# Tuning a minibinder against an excisionase-family DNA-binding protein

The target is a DNA binding domain-containing protein of the excisionase family, from Micrococcaceae.

Target sequence, possibly a single domain: MTLGDVSEELNISSTQAYALVRSGELPAIQIGGRGQWRVESRILEEFIAQAYEKSAAAARDARPPEDDENAEAGDQ

Starting minibinder, 89 residues: SFAKELYEDIKRDYPKEMEEIKKYLDKLSLEELEKIHKAGEKALLNGDSDELVEVAKGKIPEKYIELLEENSDILAGSVALIELKMEAN

Here is the predicted structure of the unmutated complex.
Amino acid sequence: MTLGDVSEELNISSTQAYALVRSGELPAIQIGGRGQWRVESRILEEFIAQAYEKSAAAARDARPPEDDENAEAGDQ
Amino acid sequence: SFAKELYEDIKRDYPKEMEEIKKYLDKLSLEELEKIHKAGEKALLNGDSDELVEVAKGKIPEKYIELLEENSDILAGSVALIELKMEAN
């Protein structure tokens, strides 16, 4: 996959896609004399799966206390 | 910003080149920067630099256009720098 494919799949900017591969956060290789980045489809799928897990965890942590448990907790 | 972090990371590796490119980008109008940004993104994302060469001609010295074609880090840093300048305006 090219960086264009990565940018489209993740719905991120060109500079965000480049930074992911340059930092090693998204494993990739550079090919050719001009250093074009390539990402294996399996690696991107794993990265997406990890991103979904992080978002799910963040959503659980951001959820307020359940209303039926402690509706009055905020009054104090 | 993310663009700022990428630009500064690239500038750490290519301080002279990024300084020189910045001097020429600083002279350009917002419209010229938008054209170079769009063409630079195409080159960065899929390696097609034909439009970048065309839109940068006469605005950036040929040796730096060649550098943008040959070095993806310098290209990425320059795209990020343009994003910072467009955000400031």

All structures here are computed rather than measured, as is every verdict on whether a substitution strengthens, weakens or maintains binding.

## 1. What do F2Y and D13R do in the binder's first helix?

Predicted binding is essentially unchanged, so the starting design remains the incumbent. Tyrosine keeps the phenylalanine's contact with target Q16 and also reaches A19. At binder position 13, a salt bridge to target R22 gives way to an arginine lying against that like charge. The pair's neutrality suggests this bridge is dispensable.

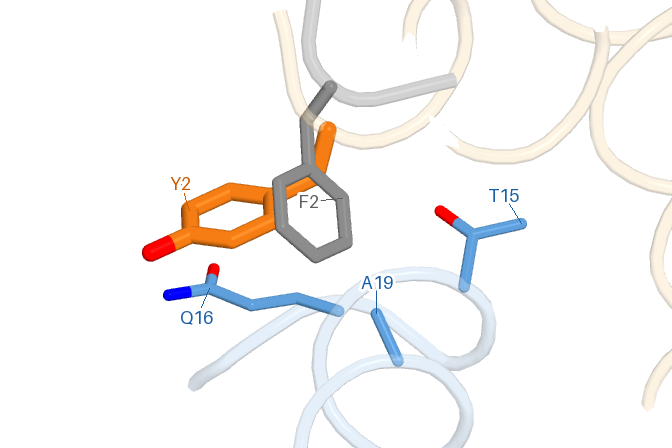
F2Y beside target T15, Q16 and A19, with the old side chain gray, the new one orange and target residues blue. Here and below, any dashes link polar atoms that lie close in one sampled model; only those that persist from model to model count as bonds in the text.

## 2. How does helix 6 respond to D73P and E83R?

The variant ranks worse and is dropped. Binder D73 hydrogen-bonds to target Y18 and pairs with R22, whereas proline only grazes them. R83 gives up the glutamate's hydrogen bond to target T15, and binder S72 loses its hold on target Y18. Either substitution could be responsible, since each removes a well-placed carboxylate.

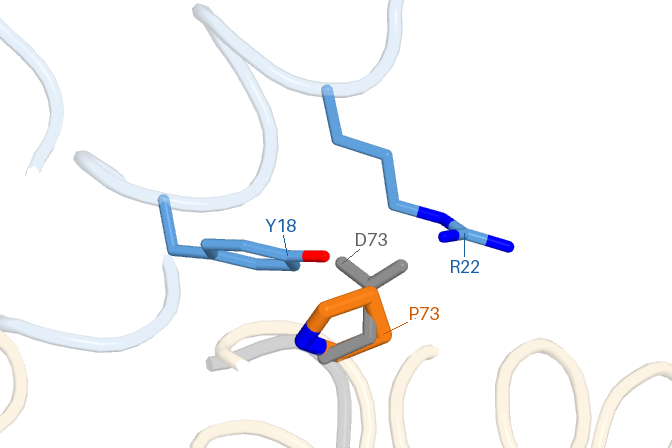
D73P with target Y18 and R22.

## 3. What comes of adding hydrophobic bulk with E69M and A76V?

Together they are predicted to diminish binding. Methionine in helix 5 cannot reproduce E69's salt bridge to target R34. In helix 6, valine keeps alanine's contact with target Y18 and adds T15, but binder E83 loses contact with that threonine. The branched side chain may crowd a space that fits a methyl group.

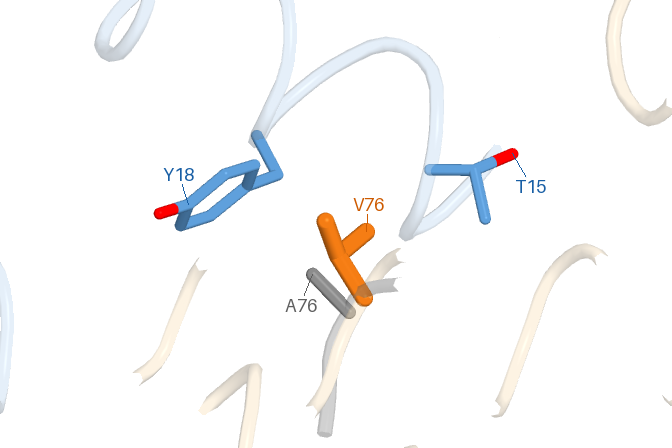
A76V with target T15 and Y18.

## 4. Where do I10T and E70D leave the design?

This variant scores far below the incumbent. The binder's loop residue D70 gains a salt bridge to target R34, but threonine in helix 1 loses I10's contact with target R22. Binder D9 also lets go of that arginine, and binder S72 of target Y18. Isoleucine may help position the arginine by supporting the hydrocarbon part of its side chain.

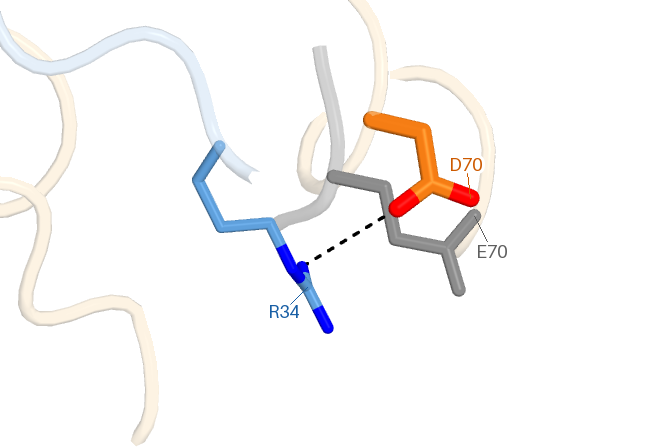
E70D with target R34.

## 5. What happens when N46Y and V79I enlarge two side chains?

Predicted binding is improved, and both substitutions enter the new incumbent. In helix 3, N46 only brushes target Q36, while tyrosine rests against target T2 and G4. Isoleucine in helix 6 meets target T15, as valine does.

Elsewhere, binder S72 trades hydrogen bonds to target Y18 and Q30 for one to W37, and binder E83 loses its hydrogen bond to target T15. Extra buried surface may explain the gain, though neither substitution can claim it alone.

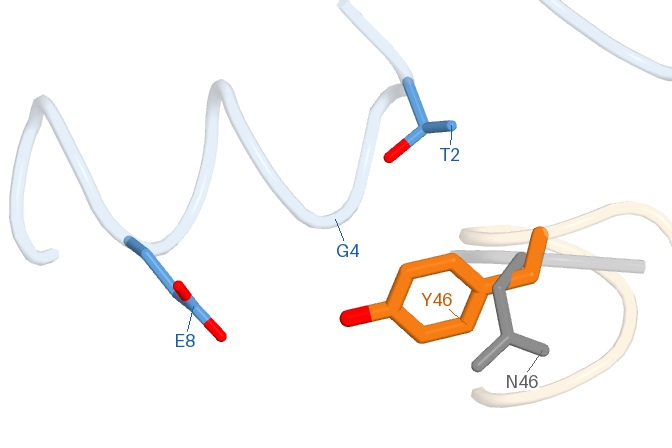
N46Y with target T2, G4 and E8.

## 6. How do E41Q and S72L compare with the new incumbent?

They rank far worse. Glutamine in helix 3 preserves E41's hydrogen bond to target S14, so the visible change is mostly at binder position 72. Leucine stays against target Y18 but exchanges serine's hydrogen bond and packing with W37 for contact with Q36. It may be too bulky here, although the lost charge at position 41 could also matter.

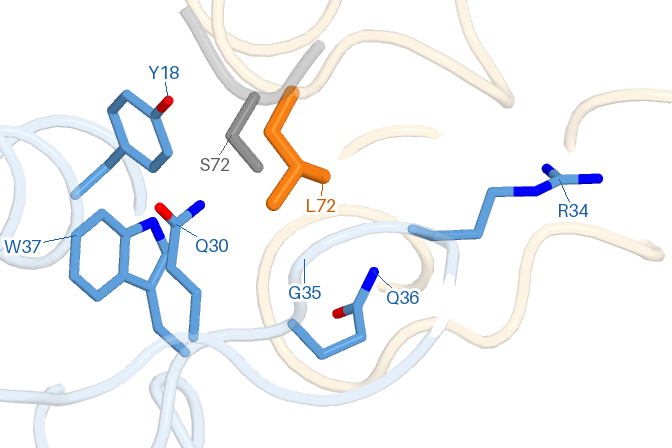
S72L with target Y18, Q30 and R34 through W37.

## 7. What follows from replacing two acids through E69Y and D73L?

Predicted binding is sharply reduced. In the incumbent, E69 pairs with target R34, while D73 engages target Y18 and R22. The variant cannot be placed reliably on the target, so its new contacts are unknown. Removing negative charge opposite both arginines is a plausible cause.

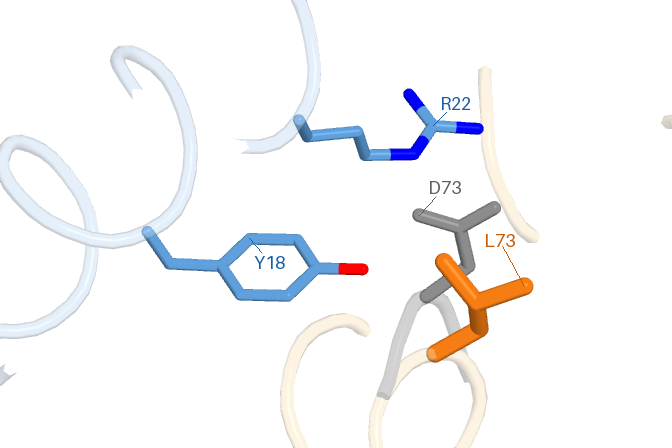
D73L with target Y18 and R22.

## 8. What is the combined effect of F2I, K16V and S49D?

The combination is computed to be unfavorable. Binder F2 spans target T15, Q16 and A19, whereas isoleucine reaches only Q16. D49 in helix 4 forms a new salt bridge to target R34, but binder E69 loses its own, so the arginine merely changes partners. Position 16 in binder helix 2 has no lasting target contact with either side chain.

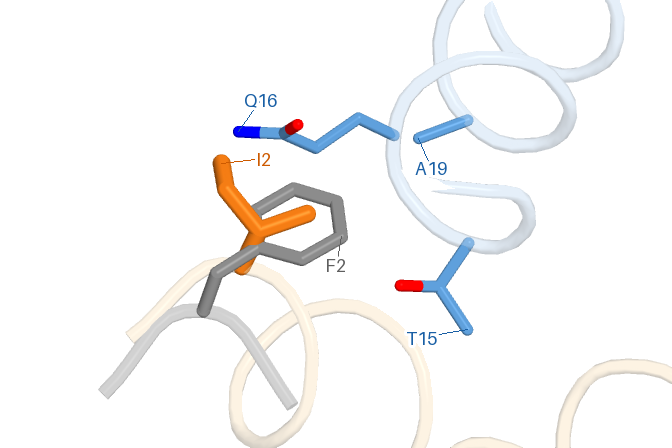
F2I with target T15, Q16 and A19.

## 9. How does the interface take the rings of I10Y and I79Y?

The variant ranks far worse. Binder Y10 contacts target Y18 in place of isoleucine's light touch on R22, and binder Y79 spreads from target T15 onto S14. Meanwhile, binder D9 and D13 lose their salt bridges to target R22, and binder L45 loses its backbone hydrogen bond to target G4. The large rings may push neighboring pairs apart.

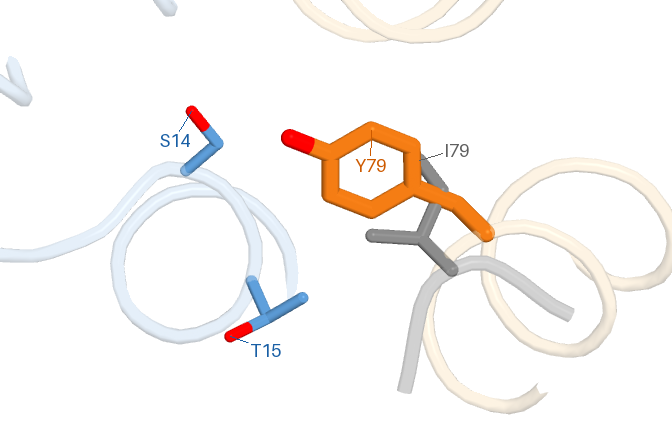
I79Y with target S14 and T15.

## 10. What do F2T, R12G and S72P bring?

They are predicted to boost binding, and all three are carried forward in a new incumbent. Proline keeps serine's contact with target Y18 and settles against G35, leaving W37. Its compact, rigid ring may suit this early part of helix 6.

Binder T2 retains only target Q16 from the phenylalanine's partners, and position 12 makes no stable contact before or after. Binder L6 gains contact with target Y18 and binder E83 regains its hydrogen bond to target T15, while helix 3 sheds some contacts. The gain belongs to the set as a whole.

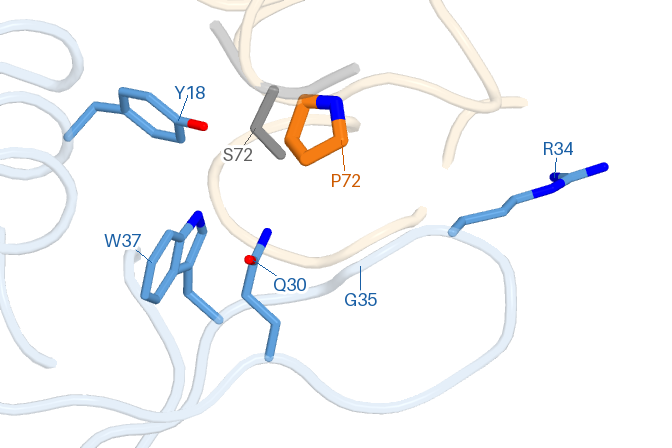
S72P with target Y18, Q30, R34, G35 and W37.

## 11. Which way do G12R, A43L and E69I move the prediction?

Predicted binding falls steeply. Isoleucine reduces E69's salt bridge with target R34 to a glancing contact. Neither the restored R12 nor L43 in helix 3 engages the target consistently, and nor do the residues they replace. The bridge is the visible loss, but effects within the binder's own fold could matter as much.

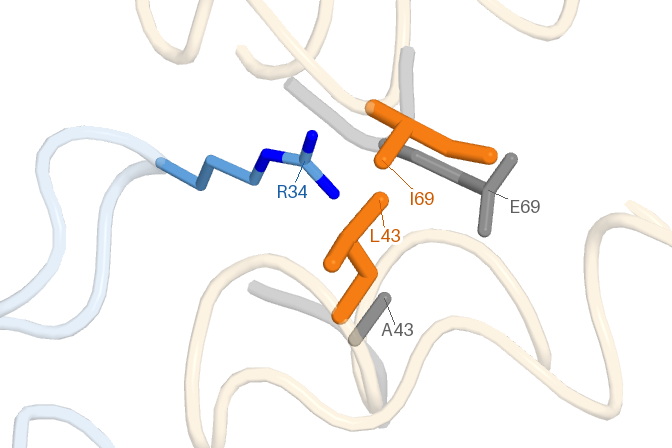
E69I and A43L with target R34.

## 12. How does the design fare with D9W and L45N?

It scores far below the incumbent. Tryptophan lies against target R22 and S23 but cannot replace D9's salt bridge. In helix 3, asparagine still meets target L3 and G4 and hydrogen-bonds to S14, yet L45's backbone hydrogen bond to target G4 disappears. Binder P72 and D73 also loosen around target Y18. Burying a polar amide in leucine's place may be costly.

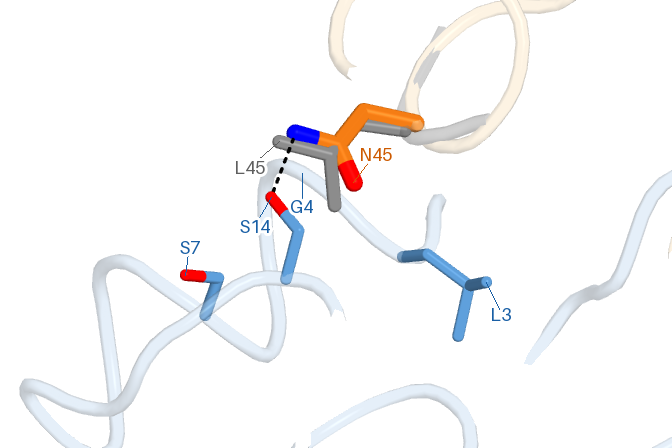
L45N with target L3, G4, S7 and S14.

## 13. What do K35E and Y46N do in helix 3?

Predicted binding stays about level, and the incumbent keeps K35 and Y46. Binder position 35 holds no steady contact with either charge. Asparagine exchanges tyrosine's packing against target G4 for a hydrogen bond to target T2, while binder L45 gains a backbone hydrogen bond to target L3. These polar contacts may compensate for the ring.

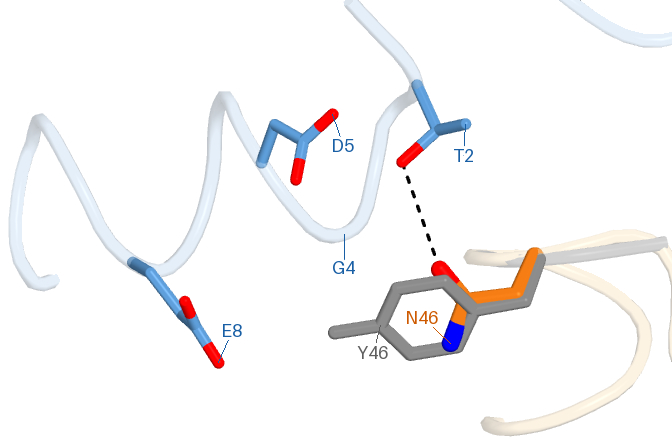
Y46N with target T2, G4, D5 and E8.

## 14. What results from pairing I10N with E83Y?

The pair is computed to be strongly unfavorable. Asparagine only skims target Y18 and R22, where I10 sits against the arginine, and tyrosine forfeits E83's hydrogen bond to target T15. Target Y18 also loses its contact with binder P72 and its hydrogen bond to the D73 backbone. As in variant 4, a polar residue at position 10 accompanies disruption around that tyrosine.

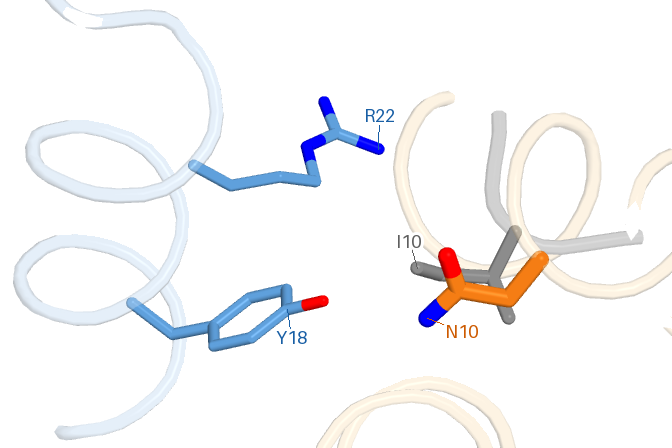
I10N with target Y18 and R22.

## 15. Where does a variant with D9S, G40A and E69I rank?

It ranks alongside the incumbent, which stays in place. Serine replaces D9's salt bridge with a hydrogen bond to the same target R22, although binder I10 loses contact there. A40 in helix 3, like the glycine, has no persistent target contact. I69 leans against target R34 without a charge pair, suggesting that the lost bridge alone does not explain variant 11.

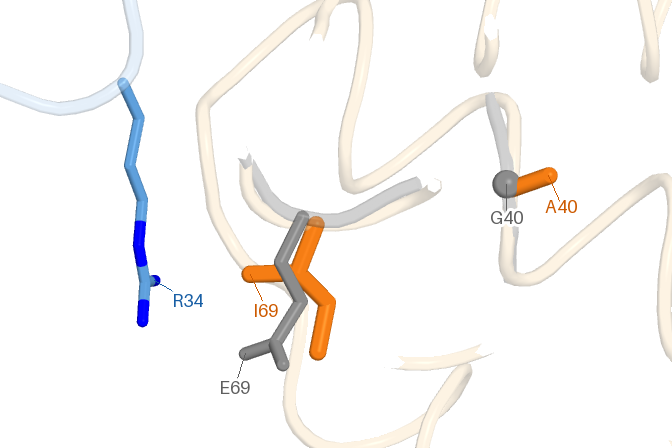
E69I and G40A with target R34.

## 16. What happens with T2V and the reversion P72S?

Predicted binding is reduced. Valine contacts target Q16 just as the binder's threonine does. Serine gives up proline's contact with target G35 and hydrogen-bonds to Y18, Q30 and W37. Those added bonds do not account for a decline. Proline's rigidity may be worth more, though T2V could contribute.

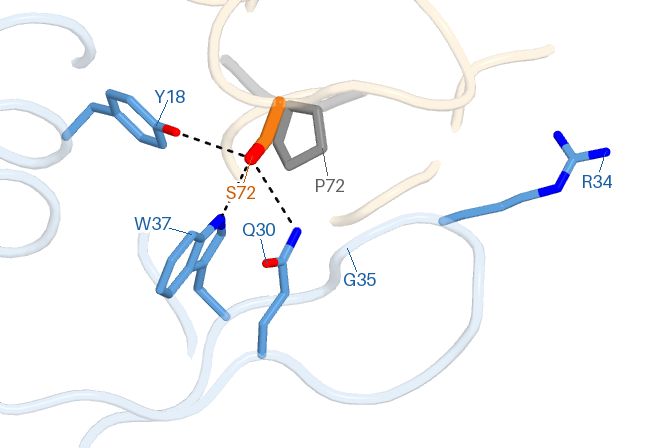
P72S with target Y18, Q30, R34, G35 and W37.

## 17. How do L68M, E69I and E83D work together?

They are predicted to diminish binding greatly. Neither leucine nor methionine at position 68 in helix 5 holds onto the target. I69 replaces the salt bridge to target R34 with packing, an exchange tolerated in variant 15. The shorter D83 loses the hydrogen bond to target T15, hinting that reach matters. Binder I10 and P72 also slip from target R22 and G35, respectively.

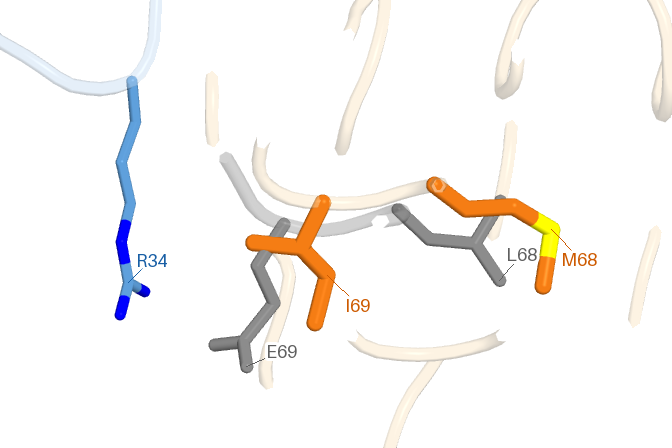
E69I and L68M with target R34.

## 18. What is the effect of D9Q and P72V?

The variant scores below the incumbent. Glutamine makes only faint contact with target R22, in place of D9's salt bridge. Valine meets target W37 rather than Y18 and G35, and the backbone of binder D73 loses its hydrogen bond to target Y18. Being small and nonpolar may not be enough to mimic proline.

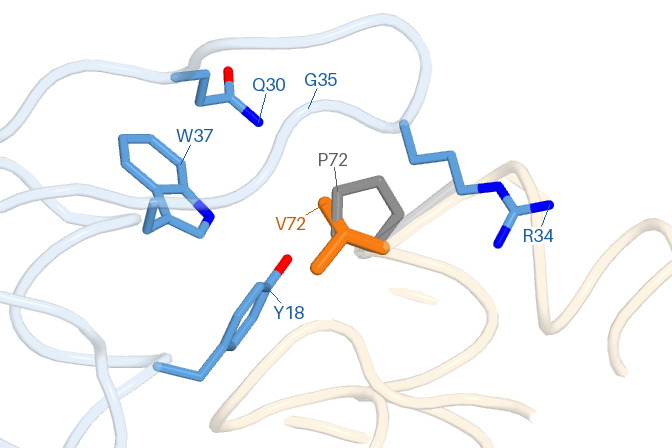
P72V with target Y18, Q30, R34, G35 and W37.

## 19. What comes of shrinking side chains with I10V, Y46N and I79V?

This variant ranks far worse. V10 scarcely reaches target R22, which isoleucine lies against. N46 gives up tyrosine's contact with target G4 and, unlike in variant 13, makes no hydrogen bond to target T2. Binder position 79 only brushes target S14 and T15 either way. Since Y46N is tolerated in that earlier variant, suspicion falls on the shortened isoleucines, though neither is tested alone.

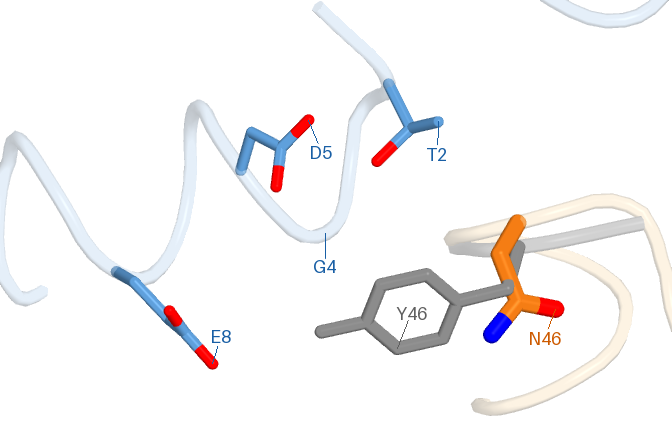
Y46N with target T2, G4, D5 and E8.

## What this target wants from a binder

The best design overall is variant 10, which carries F2T, R12G, N46Y, S72P and V79I. It ranks far better than the start, and its interface is predicted with confidence.

Final sequence: STAKELYEDIKGDYPKEMEEIKKYLDKLSLEELEKIHKAGEKALLYGDSDELVEVAKGKIPEKYIELLEENPDILAGSIALIELKMEAN

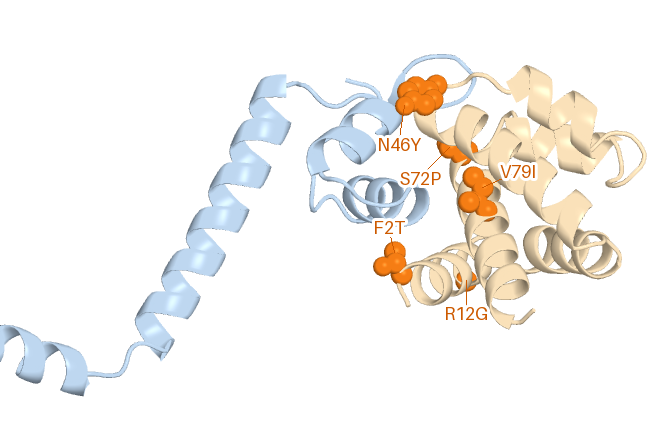
The final complex, with the target pale blue, the binder pale orange and side chains that differ from the start as orange spheres.

The predictions favor a binder built around target Y18 and R22, although every preference is inferred from substitutions made in groups. Aspartate at binder position 73 engages both residues, while L6, L44, P72 and a small A76 surround the tyrosine. Proline is favored at 72 over serine, valine or leucine. Isoleucine is favored at 10, beside the arginine: every variant that replaces it ranks far worse.

Along target L3, G4, S14 and T15, the predictions favor a nonpolar leucine at binder position 45, with glutamates at 41 and 83 reaching the serine and threonine hydroxyls. Position 46 can pack through tyrosine or, in some settings, hydrogen-bond through asparagine. Binder acids D9, D13 and E69 complement target R22 and R34, but each is replaced in some variant without a net predicted cost.

The changes to avoid are removing the carboxylate at 73, shortening or replacing E83, making 10 or 45 polar, and adding bulk at 10, 72 or 76 or a ring at 79. New contacts generally bring no predicted gain when the existing fit around target Y18 and R22 is lost.